Mutating a nanobody against A-type ATP synthase subunit F

The target is subunit F of the archaeal A-type ATP synthase: MLEVVVVGTPRFVLGFQLAGIRKTYEVENDPFNKIKEVMSDQNIGIIITDEESMSKLDEHDRLDMESSVKPVFMVLSEEATSDTLKKMIKKSIGVDLMD

The starting nanobody, numbered sequentially along its chain: QVQLQESGGGLVQAGGSLTLSCAVSGLTYSIKQVGWFRQAPGKEREFVAAILRLGGITYYTDSVKGRFTISRDNAKNTVFLQMNSLKPEDTAVYYCAAGARINVVAVDEPELYDYWGQGTQVTVSS

Predicted complex (target, then binder):
């Protein structure tokens, strides 16, 4: 069973925790190091992260992430509402998290 | 077109070390992951280790963890497999393989690698 993981700032991660996502990781200084740790697990199908975390990566790493088939990387804004987040996640993974 | 050439195989006594090299040439910018597989006589090809271009993230089969290290020299387009504490059961032909996409779920599946080298023999004597 492939899993969904969220890596991002505390505020970003909180939104997913409130939406019922359990595998969340708060990162303040080195989001790419956490993403690498998560990717060591072969069961990860989707990694969700925020724009602030992505802005800290160099261009080559961002391009490689965009080309990944597994895991799929989703970059979302911190300002998304809980309902918006549920709809976006539902579309991307085909899972009805709360509806 | 991508071409892979392995080198560094040979005969070594148990407990010894070898370093395998995989030189990648051609359209190297398209290669996102490189793996090592091995095949002993009469057995199926099995996954050994892989390295991603993304962050240098590495994967190992359980039987080689702590003994083998995969690494990459980006400037030379070469991937290395450092094999330490070799055992007779490590005897096999070792193959380098390259994939144009990142798929860590299938990192150990040979059919998901697009390019293959010819192999190099590693023989570990007791």
């Amino acid at each position: 069973m492939l899993e969904v993981v969220v890596v991002g700032t505390p505020r970003f991660v909180l939104g997913f925790q409130l939406a019922g996502i359990r595998k969340t990781y708060e990162v303040e200084n080195d989001p790419f190091n956490k993403i690498k740790e998560v990717m060591s697990d072969q069961n990860i199908g989707i990694i969700i992260t925020d724009e602030e975390s992505m802005s800290k990566l160099d261009e080559h790493d961002r391009l490689d992430m965009e080309s990944s088939v597994k895991p799929v990387f989703m970059v979302l804004s911190e300002e998304a509402t809980s309902d918006t987040l549920k709809k976006m996640i539902k579309k991307s993974i085909g899972v009805d998290l709360m509806d | 077109q991508v071409q892979l050439q392995e080198s560094g195989g040979g005969l070594v006594q148990a407990g010894g070390s070898l370093t395998l090299s995989c030189a990648v040439s051609g359209l190297t910018y398209s290669i996102k992951q490189v793996g090592w597989f091995r095949q002993a006589p009469g057995k199926e090809r099995e996954f050994v280790a892989a390295i991603l271009r993304l962050g240098g993230i590495t994967y190992y089969t359980d039987s080689v963890k702590g003994r083998f290290t995969i690494s990459r020299d980006n400037a030379k387009n070469t991937v290395f497999l450092q094999m330490n504490s070799l055992k007779p059961e490590d005897t096999a032909v070792y193959y380098c393989a390259a994939g144009a996409r990142i798929n860590v779920v299938a990192v150990d599946e040979p059919e998901l690698y697009d390019y293959w080298g010819q192999g190099t023999q590693v023989t570990v004597s007791s």

All the structures and binding outcomes here come from computation, and none has been measured.

Candidate 1. We begin with G55D/Y59S in the nanobody's CDR2, taking the starting design as the baseline. G55 grazes the target's F32 and K36, while Y59 hydrogen-bonds to the backbone of M39 and rests against S40 and Q42. The pair is predicted to diminish binding sharply, and no reliable pose emerges. Serine probably cannot match tyrosine's reach, but the aspartate could also be responsible.

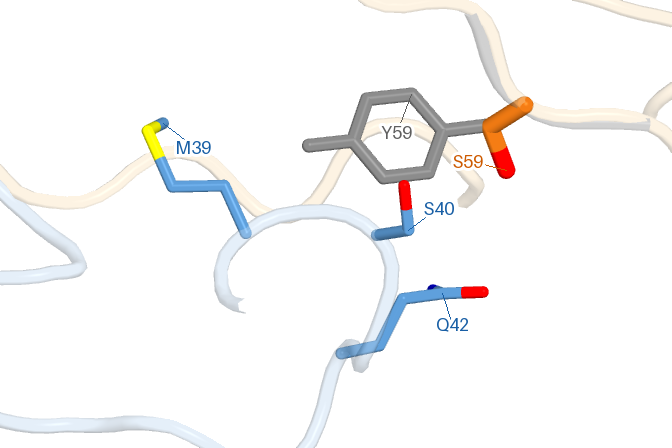
Y59S laid onto the baseline pose near target M39, S40 and Q42, with the old side chain gray, the new one orange and target residues blue. The close-ups each come from a single predicted structure, whose polar contacts are dashed; only those that persist from model to model count as bonds in the text.

Candidate 2. Next comes L54R. This CDR2 leucine nestles among the target's helical residues F32, M39, D61, D64 and M65. Arginine is predicted to diminish binding greatly, leaving the pose uncertain. Despite the two aspartates nearby, a long, charged side chain seems a poor partner for a phenylalanine and two methionines.

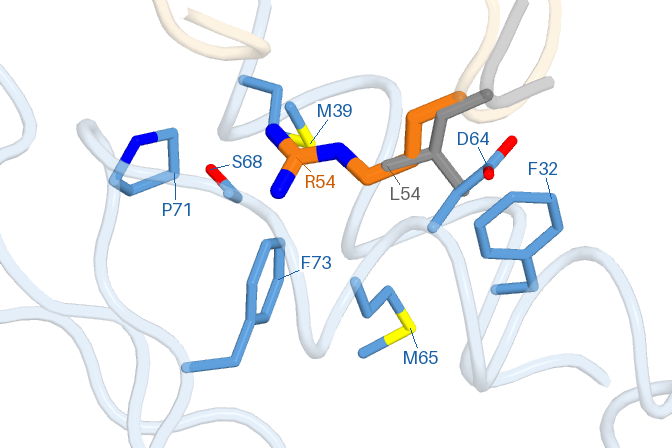
L54R laid onto the baseline pose, with target residues including F32, M39, D64 and M65.

Candidate 3. In CDR3 we try I102L. The isoleucine lies against the target's S68, and its backbone hydrogen-bonds to those of V69 and K70. This mutation is predicted to diminish binding, with no dependable pose to inspect. Isoleucine branches right beside the backbone, which favors an extended chain, so leucine may support that pairing less well.

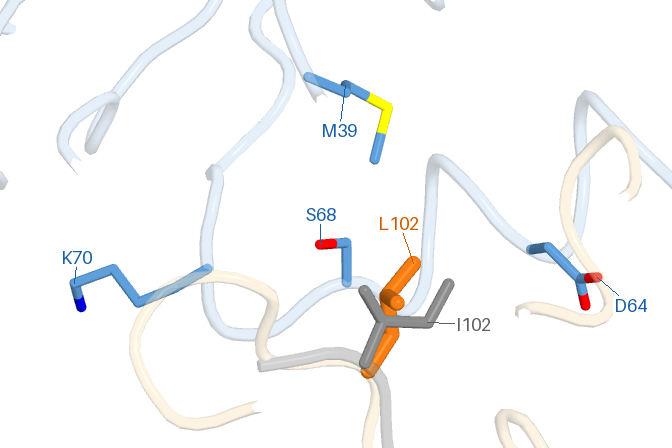
I102L beside target M39, D64, S68 and K70.

Candidate 4. One residue along is N103W, where the asparagine leans on the target's K70. Tryptophan is predicted to diminish binding severely. Its contacts cannot be trusted, but the large ring may crowd the place where CDR3 runs alongside the target's loop.

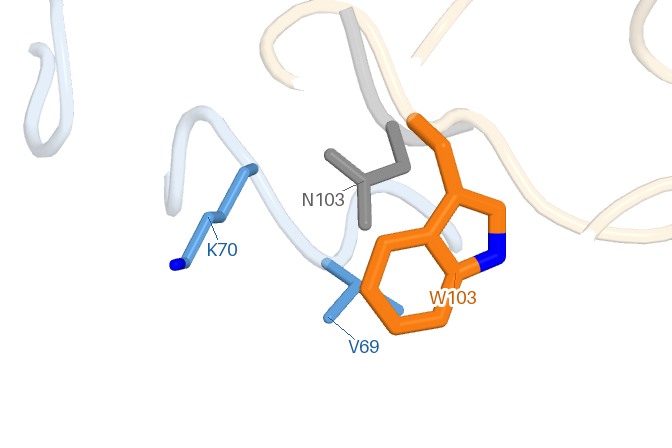
N103W beside target V69 and K70.

Candidate 5. L54I changes the shape of the leucine that sits among the target's F32, M39, D61, D64 and M65. It is predicted to diminish binding steeply, and the model finds no convincing arrangement. Since the two residues match in size and are both nonpolar, the site apparently depends on where the side chain branches.

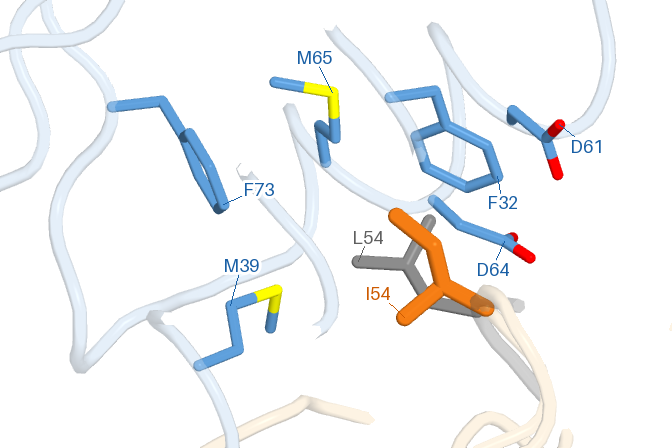
L54I among target F32, M39, D61, D64, M65 and F73.

Candidate 6. G55D/I102L combines two mutations we have met. The glycine skims the target's F32 and K36, and the isoleucine adjoins S68 while pairing with the backbone of V69 and K70. Together they are predicted to diminish binding heavily, without a settled pose. The drop exceeds that of I102L alone, suggesting that aspartate at 55 adds a cost of its own.

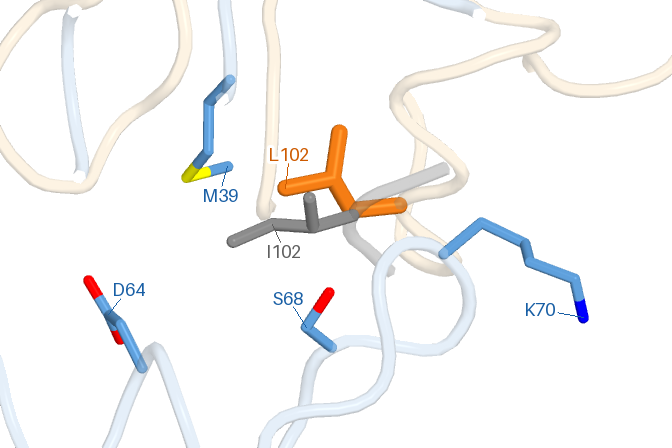
I102L laid onto the baseline pose near target M39, D64, S68 and K70.

Candidate 7. Now consider V107A, at a CDR3 valine that only brushes the target's Q42. Alanine is predicted to diminish binding dramatically, and the pose becomes unreliable. So faint a contact does not explain the loss; perhaps the valine's bulk helps hold CDR3 in shape.

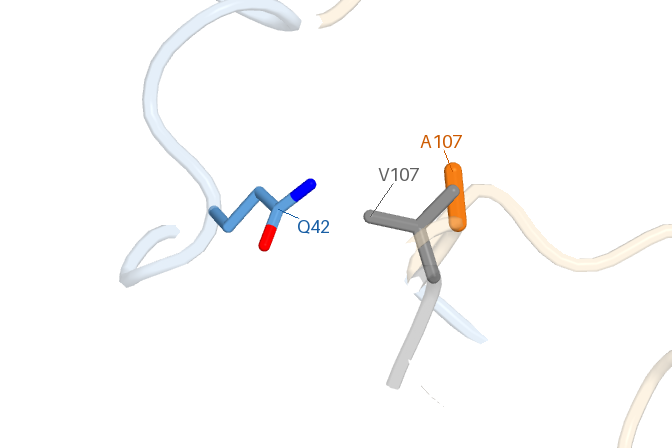
V107A near target Q42.

Candidate 8. V107I adds one carbon to that same valine at the edge of the target's Q42. Isoleucine is predicted to boost binding, and this becomes the baseline. It still only brushes Q42, but the nanobody's V104 now rests against that glutamine, while its K32 loses a salt bridge to the target's D64. Taken with the alanine result, this suggests that bulk at 107 helps position the loop.

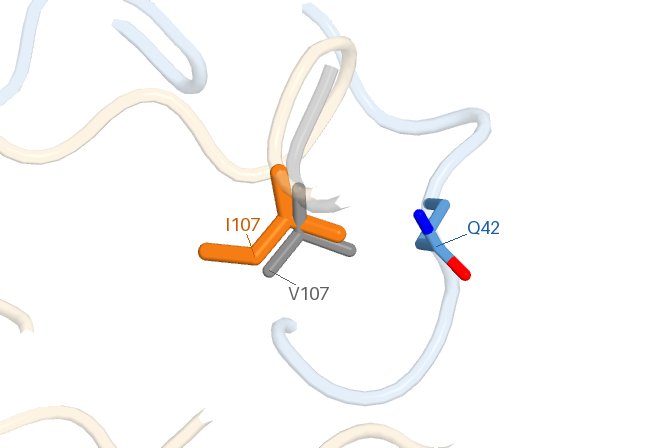
V107I near target Q42.

Candidate 9. Back in CDR2, we have L52I/I57F. L52 makes glancing contact with the target's M39, and I57 lies against K36 and M39. The combination is predicted to diminish binding by a wide margin, with no credible pose. Either new branching or a bulky ring might upset the fit around M39, and we cannot separate the two.

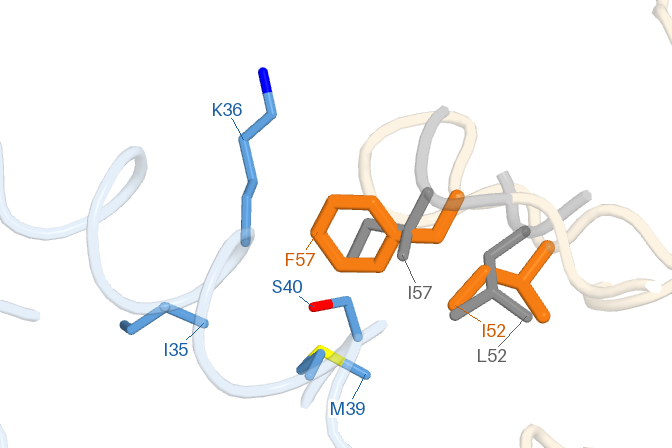
L52I/I57F with target I35, K36, M39 and S40.

Candidate 10. G55V/I102Y involves both loops. G55 is just within reach of the target's F32 and K36; I102 touches S68 and, in this baseline, forms backbone hydrogen bonds with S67, V69 and K70. These mutations are predicted to diminish binding sharply, and the contacts are unresolved. Valine may restrict a bend that glycine allows, or tyrosine may disturb the backbone pairing.

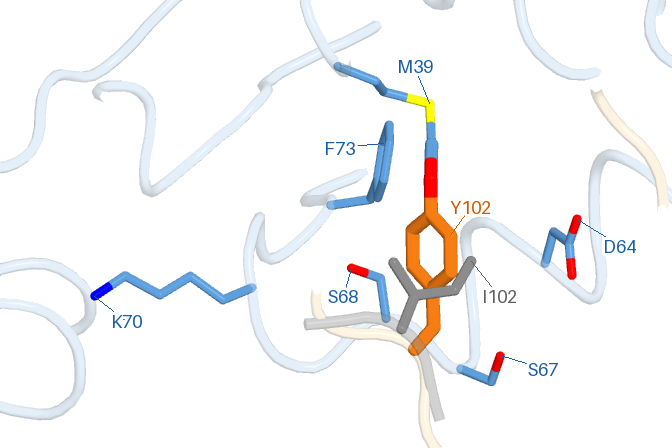
I102Y among target M39, D64, S67, S68, K70 and F73.

Candidate 11. With G55L/N103R, we replace the glycine bordering the target's F32 and K36 and the asparagine resting on K70. The pair is predicted to diminish binding greatly and yields no trustworthy pose. Arginine would put a positive charge next to a lysine, and leucine adds bulk where there was no side chain, so either could contribute.

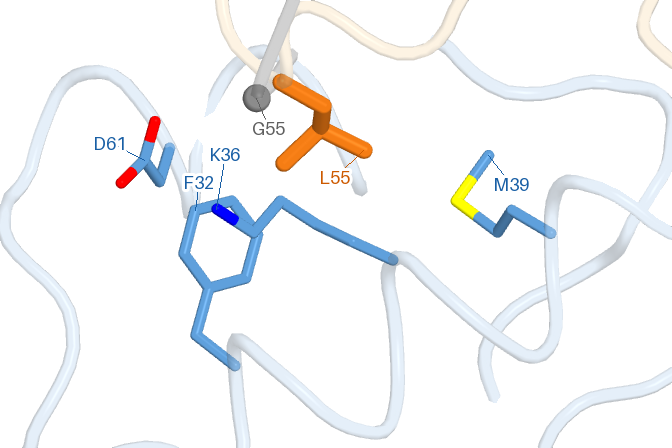
G55L laid onto the baseline pose near target F32, K36, M39 and D61.

Candidate 12. Next is R53G/I102V. R53, in CDR2, forms a salt bridge with the target's D64, and I102 runs along the stretch from S67 to K70. This candidate is predicted to diminish binding severely, leaving its placement in doubt. Glycine cannot make the salt bridge, and valine offers less surface than isoleucine, though their shares of the loss are unknown.

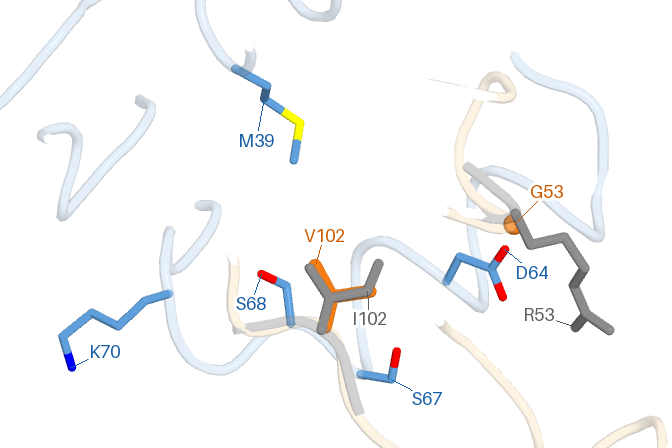
R53G/I102V with target M39, D64, S67, S68 and K70.

Candidate 13. L54K takes us back to the leucine surrounded by the target's F32, M39, D61, D64 and M65. Lysine is predicted to diminish binding steeply, again without a reliable pose. Alongside arginine and isoleucine, it suggests that this site wants both leucine's nonpolar character and its shape.

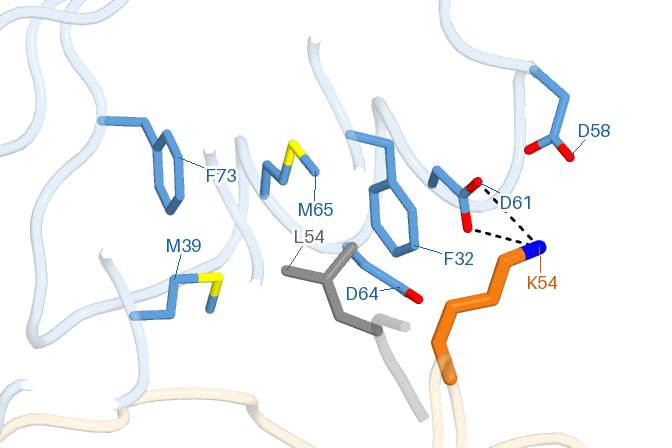
L54K among target residues including F32, M39, D61, D64 and M65.

Candidate 14. We move to CDR1 for K32H. The nanobody's lysine currently lies against the target's D64 and S67. Histidine is predicted to boost binding, so it joins V107I in the baseline. It keeps both contacts and adds a hydrogen bond to S67, while the nanobody's L54 now also reaches the target's F73. With the lysine's salt bridge already gone, a compact ring that can hydrogen-bond probably makes better use of this spot.

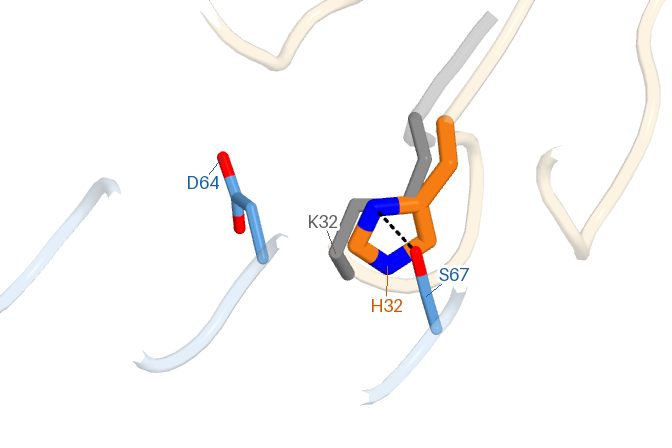
K32H beside target D64 and S67.

Candidate 15. R101K/V104T makes two changes in CDR3. R101 rests on the target's V69; V104 touches Q42 and P71, and its backbone hydrogen-bonds to Q42 and K70. The pair is predicted to boost binding, and both mutations enter the baseline. K101 keeps the V69 contact. T104 no longer packs against Q42, but retains P71 and both backbone bonds, and gains another hydrogen bond to the backbone of K70. A hydroxyl on a valine-like shape is a plausible reason for the gain, although neither mutation is tested alone.

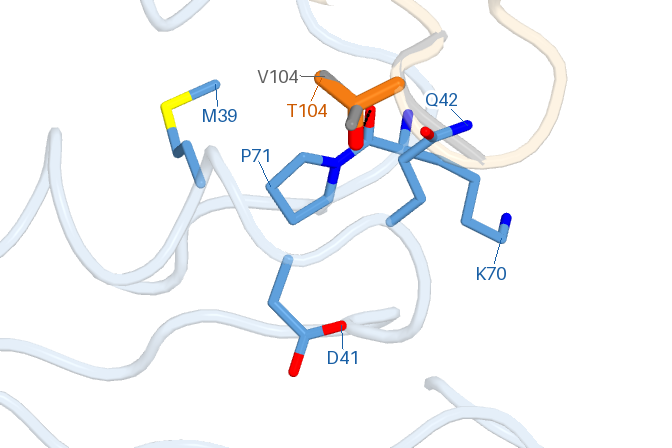
V104T with target M39, D41, Q42, K70 and P71.

Candidate 16. We revisit L54R on this baseline, where the leucine contacts the target's F73 as well as F32, M39, D61, D64 and M65. Once more, arginine is predicted to diminish binding heavily, and no firm pose results. The gains elsewhere apparently cannot compensate for placing a charge in this largely oily pocket.

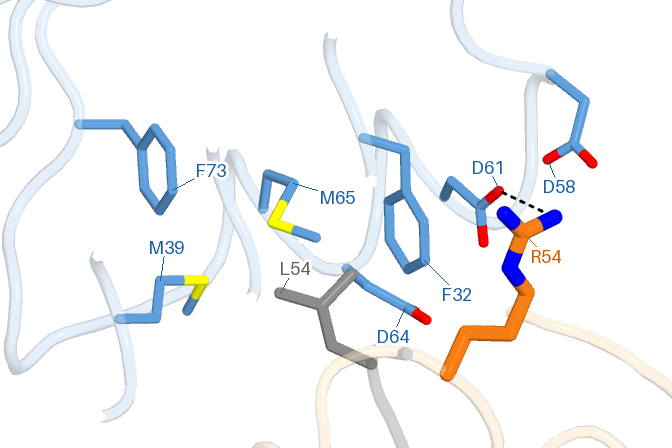
L54R among target residues including F32, M39, D61, D64, M65 and F73.

Candidate 17. L54Y/I102P replaces that pocket leucine along with the isoleucine whose backbone pairs with the target's S67, V69 and K70. The two are predicted to diminish binding drastically, with the pose undetermined. Tyrosine may be too large for the pocket, and proline lacks the backbone hydrogen that isoleucine can donate; either might be enough.

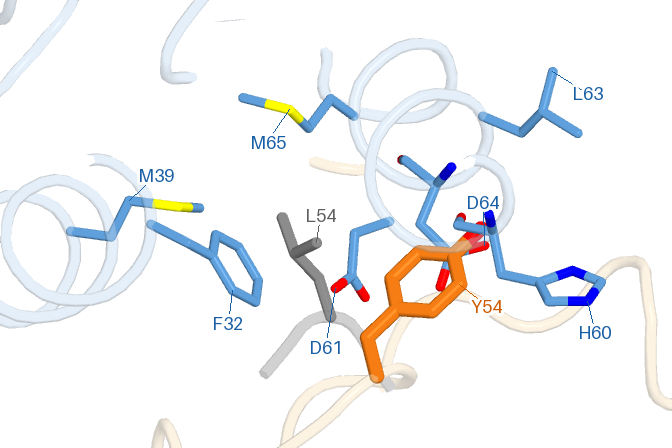
L54Y laid onto the baseline pose, with target residues including F32, M39, D61, D64 and M65.

Candidate 18. Here G55L stands alone, at a glycine that lightly touches the target's F32, K36 and D61. Leucine is predicted to diminish binding, and the baseline stays. L55 settles against F32, M39, D61 and D64, with a backbone hydrogen bond to D64. However, the nanobody's R53 loses its salt bridge, and L54 leaves F32 and touches H60. Its H32 trades packing on D64 for a hydrogen bond to it and a contact with L63. The added side chain seems to displace its neighbors from more useful positions.

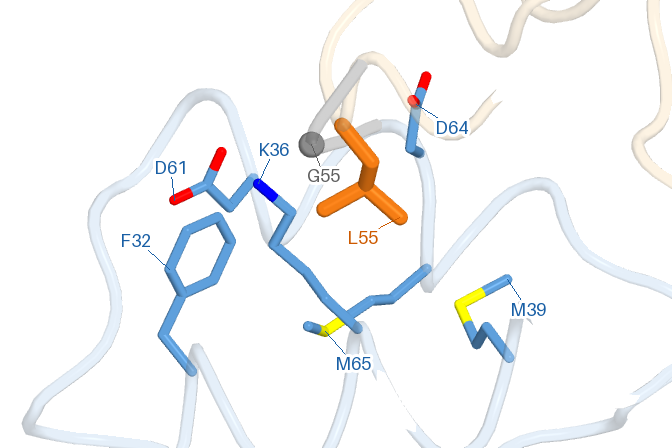
G55L among target F32, K36, M39, D61, D64 and M65.

The best design overall is candidate 15, carrying K32H/R101K/V104T/V107I. It is predicted to bind far better than the start, though confidence in its modelled interface is only moderate.

Its sequence is: QVQLQESGGGLVQAGGSLTLSCAVSGLTYSIHQVGWFRQAPGKEREFVAAILRLGGITYYTDSVKGRFTISRDNAKNTVFLQMNSLKPEDTAVYYCAAGAKINTVAIDEPELYDYWGQGTQVTVSS

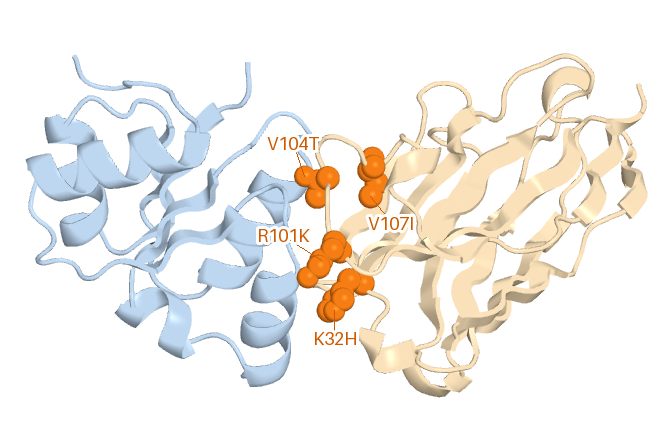
The final complex, with the target pale blue, the nanobody pale orange and side chains that differ from the start as orange spheres.

So what does this target want from a binder? On its helical face, the predictions favor leucine at nanobody position 54, fitted among the target's F32, M39, M65 and F73, with glycine next to it at 55. They favor histidine at 32, hydrogen-bonding to the target's S67. The nanobody's R53 supplies a salt bridge to D64, and its I57 and Y59 cover the target from K36 to Q42, although these three are only ever changed alongside other mutations.

Along the target's S67 to P71 stretch, the predictions favor a CDR3 that pairs backbone to backbone through I102 and T104, with the modestly sized N103 and V105 against the target's K70. Lysine at 101 and threonine at 104 are favored as a pair, and isoleucine is preferred at 107, beside the target's Q42.

The changes to avoid, by these predictions, are positive charge or altered branching at nanobody position 54, a side chain at 55, leucine at 102, tryptophan at 103 and a smaller residue at 107. Even swapping leucine and isoleucine can be costly here, and new contacts appear to help only when the existing fit survives.